# Shaping an antibody against a Natronococcus protein

The target, a halobacterial output domain-containing protein from Natronococcus: MTETSLPDRNEPPGSTSESELTTEIVYAVARVSDTDPTALPPLYDVIDTDALNALVGCSRSTLDSITFRYYGYTVTVTADGDVTVASTT

The starting antibody Fv: VH: EVQLVESGAEVKKPGSSVKVSCKASGYTFTSARIHWVRQAPGQGLEWMGGITPIYEFPYYAQKFQGRVTITADESTSTAYMELSSLRSEDTAVYYCARSKYGRRARLDVWGQGTTVTVSS VL: QSALTQPASVSGSLGQSVTISCTGTSSDVGGLAGISWYQQHPGKAPNLMIYETNRASGVSNRFSGSKSGNTASLTISGLQAEDEADYYCSSRARLYHIVFGGGTKLTVL

Structure prediction before any mutation:
């Protein structure tokens, strides 16, 4: 299981079990919501982060994108790891 | 015209730090990633890391983890790379390069390079 | 990190064709996803020539890229003196990471 606290942007990715992708998602939502990344609920509470990491960036995949909700926002992750955050209004 | 303009050449002593700037123009700075690539004399290209400026999210090659810090300042459209604890083998040309968001590892615009010389 | 293997040098005569190979050394190179080719003349920054199998803007149709299995190839036809340069392939090693091949010096005879 991944750590309950998320690293800030200056922590090395290898100091936790979380991927660069999951960390970028938290930072993206933190930026859009003007919230400290450490104050957000853990990403693993809303999506299976191991499954997400396995699907994104796979060279054999025809995946376009994955869309889910996190902290009241709609998060879209493309197969090449680009993260977009939008309000769910 | 899309351009990346890097700061000038540096001569540094072992154990010190260097911070290279990369000022972007001609495109929306937060619509692309910035990568840092170095080249030691007579050697190939070596990727050091990059940043997603819109989220200020950096990522680093394992070799440089703990010695390199990459940042971005949207207000000046400038990315920075700081390398600490310099050694003679860090003597190289340091390039910044752009990779458009939504484009896999395509470095389509390069700075002209910053020569960093580390000598005692 | 994964590595990309290129021959250290290749040569060809004016007007002929030459092919430079780039082979991944592990499956985590993304199966050559995001493969790109760069040309670098001495003292200059690298210049993007090919991304995937497409030519970058302004690049001569003498340059073409191809991919089969775990090997990508850059083919330069109608060799000209100015094609003498170093050529690098690159690929995404991990989601945000980039890896370069060791480079190939092309000599035009």
């Amino acid at each position: 299981m991944t750590e309950t606290s998320l690293p800030d942007r200056n922590e090395p990715p290898g100091s936790t079990s979380e991927s660069e992708l999951t960390t970028e998602i938290v930072y993206a939502v933190a930026r859009v919501s003007d919230t400290d990344p450490t104050a957000l609920p853990p990403l693993y509470d809303v999506i299976d982060t191991d499954a997400l990491n396995a699907l994104v960036g796979c060279s054999r995949s025809t995946l376009d994108s994955i869309t889910f909700r996190y902290y009241g926002y709609t998060v879209t992750v493309t197969a090449d790891g680009d993260v977009t955050v939008a309000s769910t209004t | 015209e899309v351009q990346l303009v890097e700061s000038g050449a540096e001569v540094k002593k072992p154990g010190s730090s260097v911070k290279v700037s990369c000022k972007a123009s001609g495109y929306t700075f937060t619509s692309a990633r910035i990568h840092w690539v170095r080249q030691a004399p007579g050697q190939g290209l070596e990727w050091m890391g990059g940043i997603t400026p819109i989220y200020e999210f950096p990522y680093y090659a394992q070799k440089f983890q703990g010695r390199v810090t990459i940042t971005a300042d949207e207000s000046t459209s400038t990315a920075y790379m700081e390398l600490s604890s310099l050694r003679s083998e860090d003597t190289a040309v340091y390039y910044c390069a752009r990779s458009k968001y939504g484009r896999r590892a395509r470095l389509d615009v390069w700075g002209q390079g910053t020569t960093v010389t580390v000598s005692s | 990190q994964s590595a990309l293997t290129q021959p250290a040098s290749v040569s060809g005569s004016l007007g002929q064709s030459v092919t430079i190979s780039c082979t991944g050394t592990s499956s985590d190179v993304g199966g050559l996803a995001g493969i790109s080719w760069y040309q670098q003349h001495p003292g200059k920054a690298p210049n993007l020539m090919i991304y995937e199998t497409n030519r970058a803007s302004g690049v001569s149709n003498r340059f073409s890229g191809s991919k089969s299995g775990n090997t990508a190839s850059l083919t330069i036809s109608g060799l000209q003196a100015e094609d003498e340069a170093d050529y690098y392939c690159s690929s995404r090693a991990r989601l945000y990471h980039i890896v370069f091949g060791g480079g190939t010096k092309l000599t035009v005879l």

The site combines helical residues, including Glu20, Leu21, Glu24, Arg31 and Val56, with a loop and strand spanning Ala79 to Val85. Target residues have no prefix, while H: and L: mark the antibody's heavy and light chains, each numbered sequentially. All structures and outcomes here are computed predictions, untested in the laboratory. Each round starts from the baseline, the best design so far.

## The contact loops of both chains

Round 1. L:Leu95 rests against Leu21, Val56, Asp80 and Gly81, while L:Gly31 grazes Ser59. What do L:p.Gly31Leu and L:p.Leu95Tyr do together?

Prediction: The pair is expected to hurt. L:Leu31 adds no contact, the antibody shifts, and L:Tyr95 meets Glu20, Leu21 and Glu24. Its neighbor L:Tyr96 loses Glu20 and Leu21, suggesting that the rings compete for space.

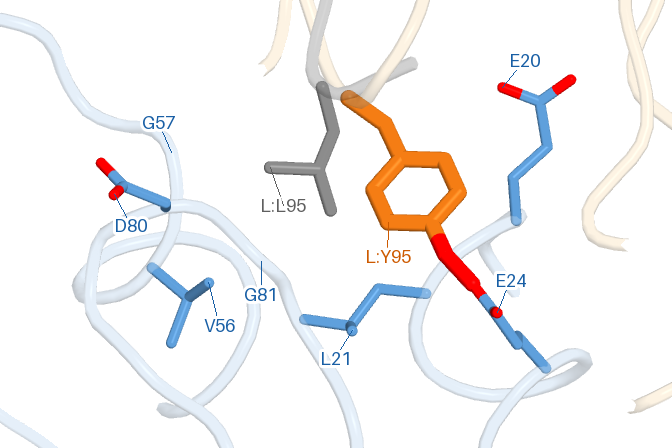
L:p.Leu95Tyr is shown with the old side chain gray, the new one orange, and target residues, including Glu20, Leu21 and Val56, blue. Throughout, dashed lines are the polar contacts of just the one model drawn; some don't hold up in repeat predictions, and the text doesn't count them.

Round 2. H:Tyr55 contacts Glu24, Ala28, Arg31 and Val83, and H:Arg104 lies against Asp80. How does H:p.Tyr55Arg with H:p.Arg104Tyr fare?

Prediction: The predicted effect is strongly negative, and the antibody cannot be placed reliably. Arginine may be repelled by Arg31, but either mutation could be responsible.

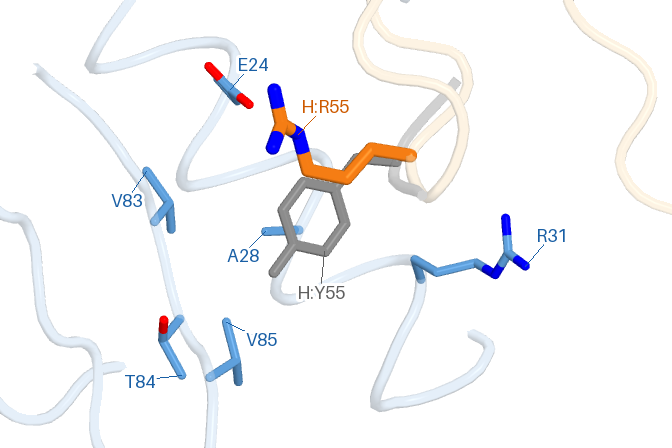
H:p.Tyr55Arg is overlaid on the earlier pose near Glu24, Arg31 and Val83.

Round 3. Besides packing there, H:Tyr55 hydrogen-bonds to the Val83 backbone. What follows from H:p.Tyr55Trp?

Prediction: It is expected to help and joins the baseline. Tryptophan keeps that bond and reaches Val32 and Val85, while H:Glu56 settles against Arg31. The larger ring probably fills this hydrophobic patch more completely.

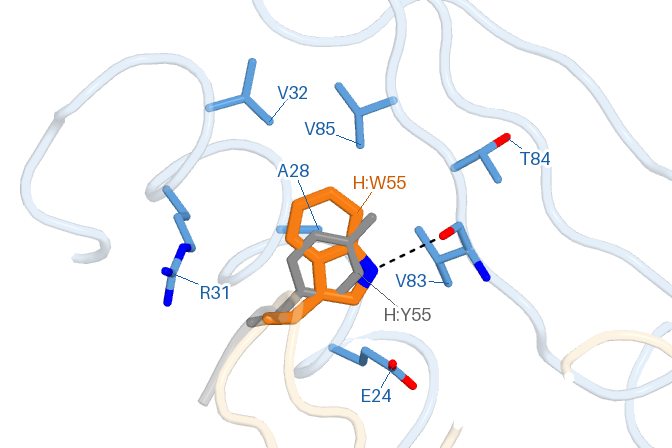
H:p.Tyr55Trp appears among Ala28, Arg31, Val32, Val83 and Val85.

Round 4. Neither H:Arg106 nor L:Gly30 touches the target consistently in this baseline. What comes of H:p.Arg106Lys plus L:p.Gly30Glu?

Prediction: The predicted effect is positive, and both carry forward. L:Glu30 forms a salt bridge with Arg60, whereas H:Lys106 finds no lasting partner. The charge pair may contribute, though neither mutation is tested alone.

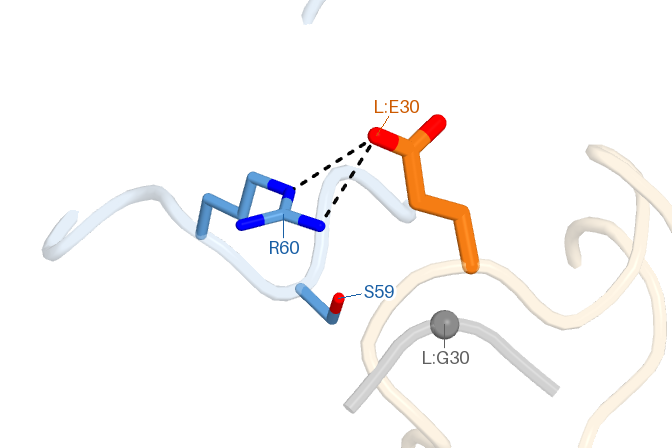
L:p.Gly30Glu is drawn beside Ser59 and Arg60.

## The surface around Leu21 and Asp80

Round 5. L:Leu95 still spans Leu21, Val56, Asp80 and Gly81. What does L:p.Leu95Tyr do by itself?

Prediction: It is expected to hurt badly. Tyrosine retains only Leu21 and Val56, the antibody moves, and H:Arg104 loses its hydrogen bond to the Gly81 backbone. The flat, bulky ring seems to fit poorly.

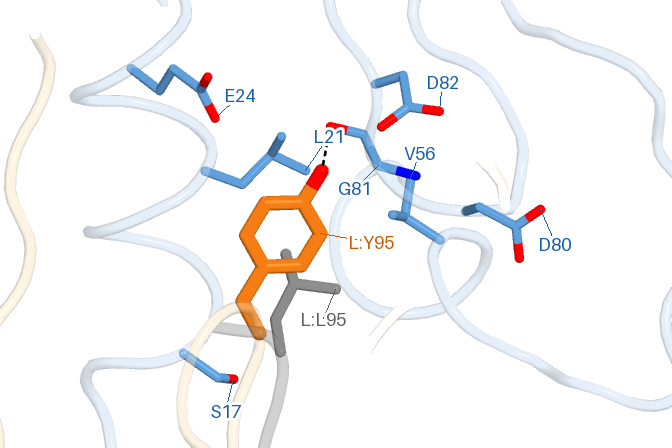
L:p.Leu95Tyr is shown near Leu21, Val56 and Asp80, with the old binder overlaid on the new pose.

Round 6. H:Gly102 bonds to Asp82 through its backbone, and L:Leu95 has the same partners as before. How do H:p.Gly102His and L:p.Leu95Phe affect the design?

Prediction: Their predicted effect is strongly negative. H:His102 adds Thr78 contact and further bonding to Asp82, but L:Phe95 trades Val56, Asp80 and Gly81 for Ser19 and Asn53. Another aromatic misfit is plausible, although histidine may share the blame.

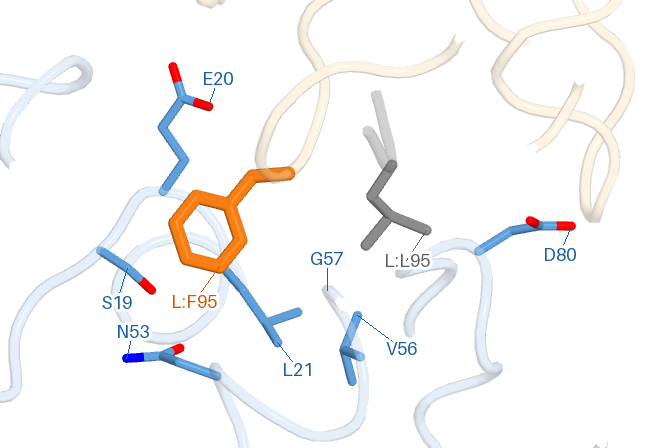
L:p.Leu95Phe appears with Ser19, Leu21, Asn53 and Val56.

Round 7. What if L:p.Leu95Thr puts a smaller, polar side chain where leucine meets Leu21 and Val56?

Prediction: This is expected to hurt. Threonine only brushes leucine's partners, and H:Arg104 again loses its Gly81 bond. Alongside the aromatic variants, this suggests a pocket suited to leucine's size and shape.

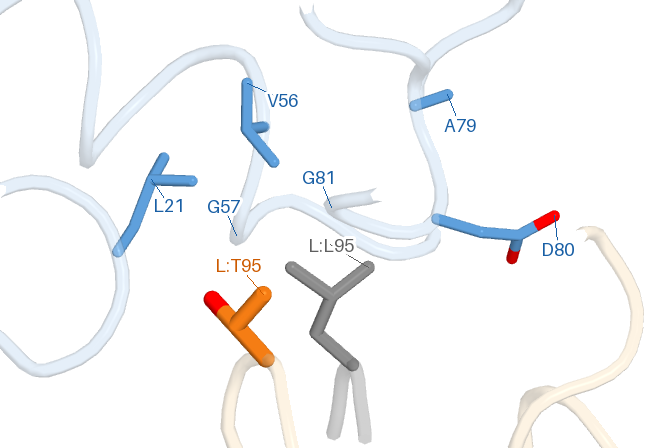
L:p.Leu95Thr is drawn among Leu21, Val56, Asp80 and Gly81.

Round 8. The H:Gly102 backbone bonds to Asp82, and H:Arg103 skims Asp80. What results from H:p.Gly102Asn with H:p.Arg103Lys?

Prediction: The predicted effect is neutral, so the baseline stands. H:Asn102 keeps the Asp82 bond, and H:Lys103 bonds to Asp80. Both use their backbones, which may explain why these side chains are tolerated.

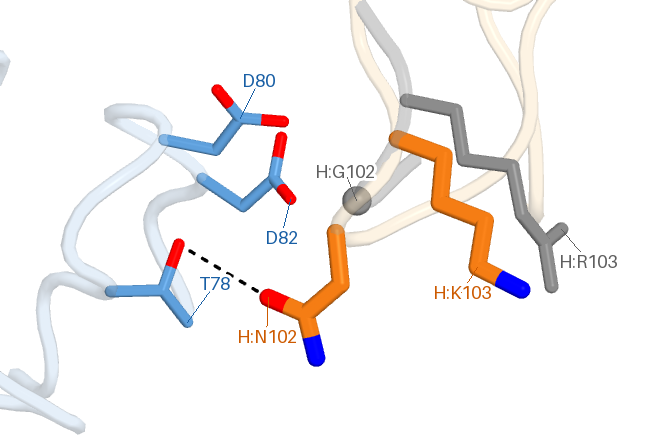
H:p.Gly102Asn and H:p.Arg103Lys appear beside Thr78, Asp80 and Asp82.

## The Glu24 helix and the supporting loops

Round 9. The H:Ile54 backbone bonds to Arg31, while H:Phe57 lies along Glu20, Thr23 and Glu24. How do H:p.Ile54Phe and H:p.Phe57Gln fare?

Prediction: Together they are expected to hurt severely, and no dependable model of the complex emerges. Removing the ring from the helix could explain this, as could added bulk at H:54.

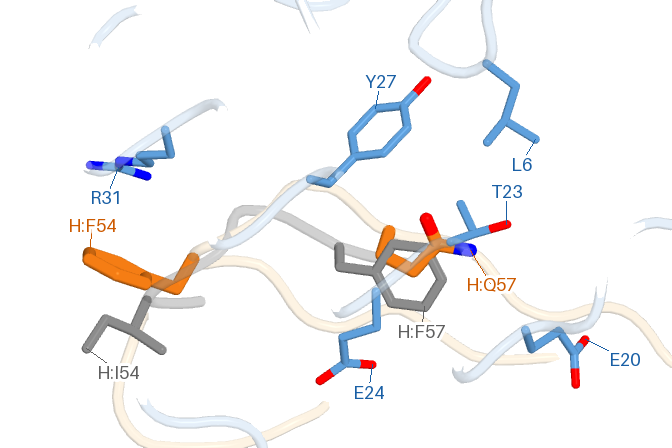
H:p.Ile54Phe and H:p.Phe57Gln are shown with Glu20, Thr23, Glu24 and Arg31.

Round 10. H:Ile54 still reaches Arg31 through its backbone. What does H:p.Ile54Glu do?

Prediction: With a positive predicted effect, it enters the baseline. Glutamate makes only glancing contact with Arg31 and Val83, so direct contacts do not explain the gain. Longer-range attraction to Arg31 is one possibility.

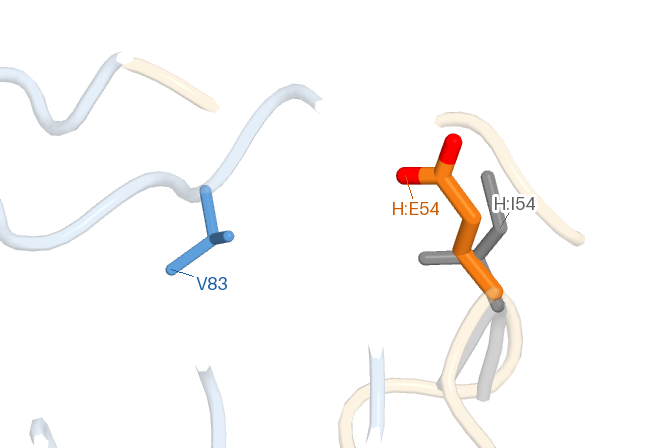
H:p.Ile54Glu is drawn near Val83.

Round 11. L:Ile35, in CDR-L1, has no consistent target partner. What is the effect of L:p.Ile35Val?

Prediction: The shorter side chain is expected to hurt. Valine also lacks a partner, yet H:Arg104 and L:Glu30 lose backbone hydrogen bonds, and L:Tyr96 shifts its packing from Glu24 to Gly81. Isoleucine may support the loops from within.

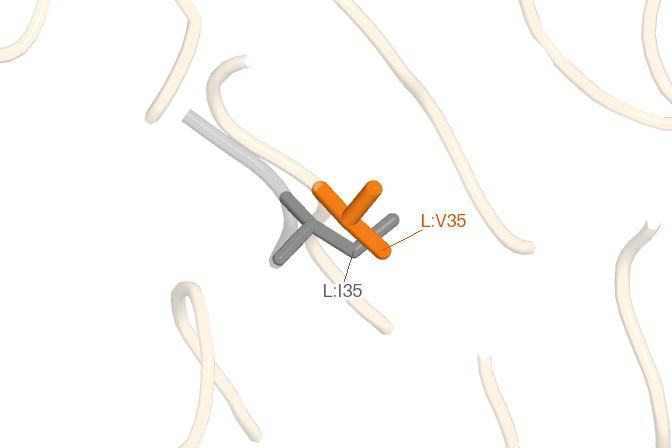
L:p.Ile35Val is shown with no target residue close enough to draw.

Round 12. L:Tyr96 covers Glu20, Leu21 and Glu24 and hydrogen-bonds to Glu24. What happens with L:p.Tyr96Val?

Prediction: The predicted effect is strongly negative. Valine merely grazes Asp80, the antibody shifts, and L:Leu95 loses Asp80 and Gly81. Tyrosine's reach and hydroxyl probably anchor CDR-L3.

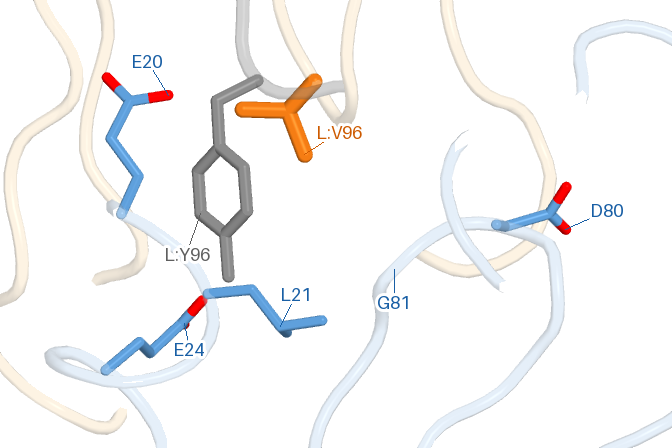
L:p.Tyr96Val appears with Glu20, Leu21, Glu24 and Asp80.

Round 13. H:Thr52 hydrogen-bonds to Glu24. How does H:p.Thr52Asn compare?

Prediction: Asparagine is expected to hurt. The bond survives, but L:Tyr96 loses its packing against Glu24 and H:Arg104 loses a bond to Asp80. Despite new contacts elsewhere, the longer side chain may unsettle the arrangement around Glu24.

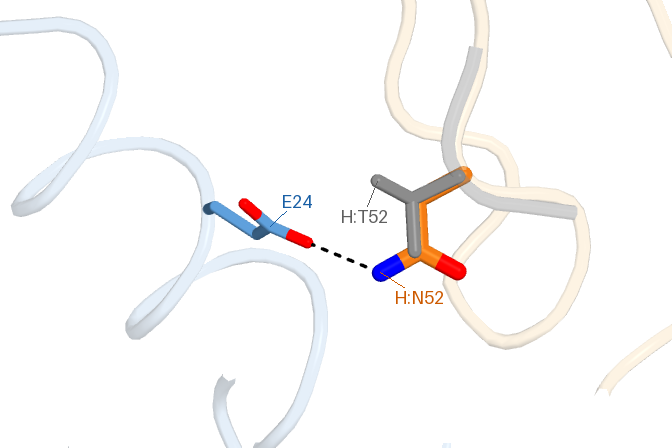
H:p.Thr52Asn is drawn beside Glu24.

## The charged edges

Round 14. H:Tyr59, in CDR-H2, lightly touches Glu20. What does H:p.Tyr59Arg bring?

Prediction: It is expected to hurt greatly, leaving the antibody's position uncertain. Tyrosine's sparse contact does not explain so large a loss.

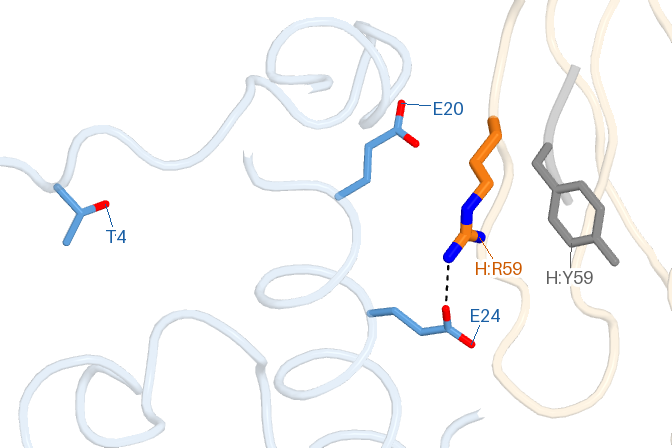
H:p.Tyr59Arg appears near Thr4, Glu20 and Glu24.

Round 15. H:Glu56 forms a salt bridge with Arg31, as L:Arg92 does with Asp80. What follows from H:p.Glu56Asp plus L:p.Arg92Lys?

Prediction: The predicted effect is strongly negative. L:Lys92 keeps its bridge, but H:Asp56 scarcely reaches Arg31 and the antibody moves. Aspartate may be too short, though the two mutations cannot be separated.

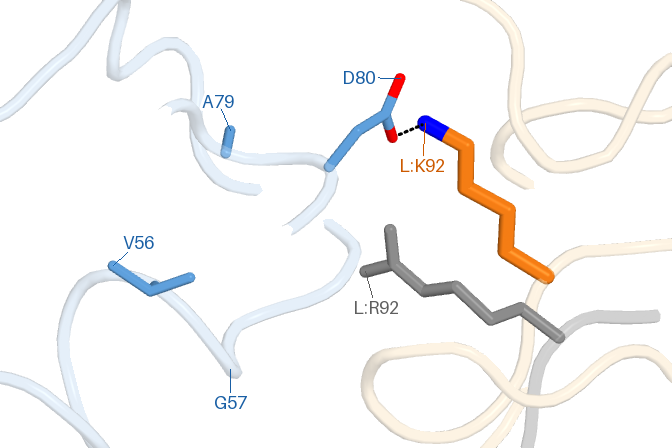
L:p.Arg92Lys is shown with Val56, Gly57, Ala79 and Asp80.

Round 16. H:Tyr59 still just brushes Glu20. How does H:p.Tyr59Asn fare?

Prediction: This mutation is expected to hurt badly. Asparagine hydrogen-bonds to Glu20, but H:Thr52 loses its Glu24 bond and H:Trp55 its packing against Arg31. Taken with the arginine result, this suggests that tyrosine braces CDR-H2.

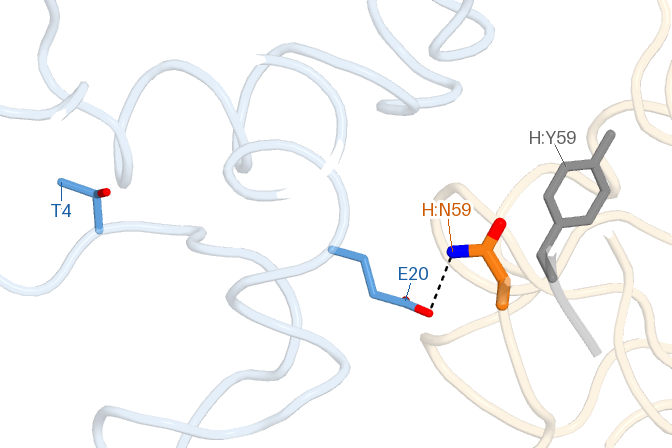
H:p.Tyr59Asn is drawn beside Thr4 and Glu20.

## The whole interface

The best design comes from round 10 and carries H:p.Ile54Glu, H:p.Tyr55Trp, H:p.Arg106Lys and L:p.Gly30Glu. Their combined predicted effect is strongly positive relative to the start, and the interface is modelled with confidence.

Its sequence: VH: EVQLVESGAEVKKPGSSVKVSCKASGYTFTSARIHWVRQAPGQGLEWMGGITPEWEFPYYAQKFQGRVTITADESTSTAYMELSSLRSEDTAVYYCARSKYGRRAKLDVWGQGTTVTVSS VL: QSALTQPASVSGSLGQSVTISCTGTSSDVEGLAGISWYQQHPGKAPNLMIYETNRASGVSNRFSGSKSGNTASLTISGLQAEDEADYYCSSRARLYHIVFGGGTKLTVL

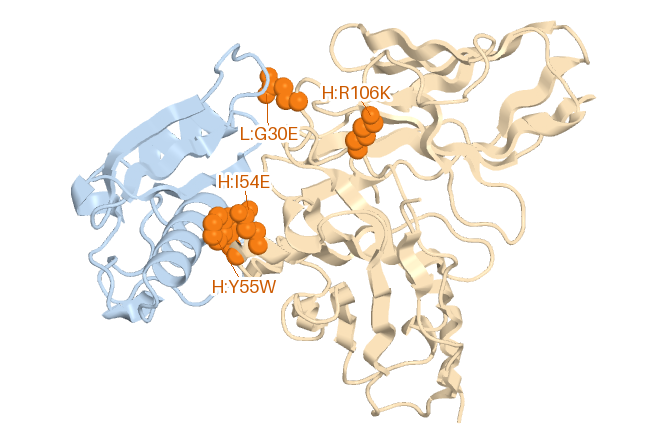
The final complex shows the target in pale blue and the binder in pale orange, with mutated side chains as orange spheres.

The predictions favor a large aromatic at H:55, with tryptophan reaching Val32 and Val85, and leucine at L:95 against Leu21 and Val56. L:Tyr96 and H:Phe57 lay rings along the helix, while H:Thr52 offers Glu24 a compact hydrogen-bonding group. Around them, complementary charges pair H:Glu56 and H:Glu74 with Arg31, H:Arg33 with Asp82, and L:Arg92 with Asp80, and the CDR-H3 backbone bonds to Asp80 and Asp82. Glutamate is also favored at H:54 and possibly L:30, although the final model shows the latter bonding only to Ser59.

The predictions disfavor aromatics or threonine at L:95 and removal of the ring at L:96. They also caution against assuming that a same-charge swap is harmless, or that residues with little target contact, such as H:Tyr59 and L:Ile35, are free to change.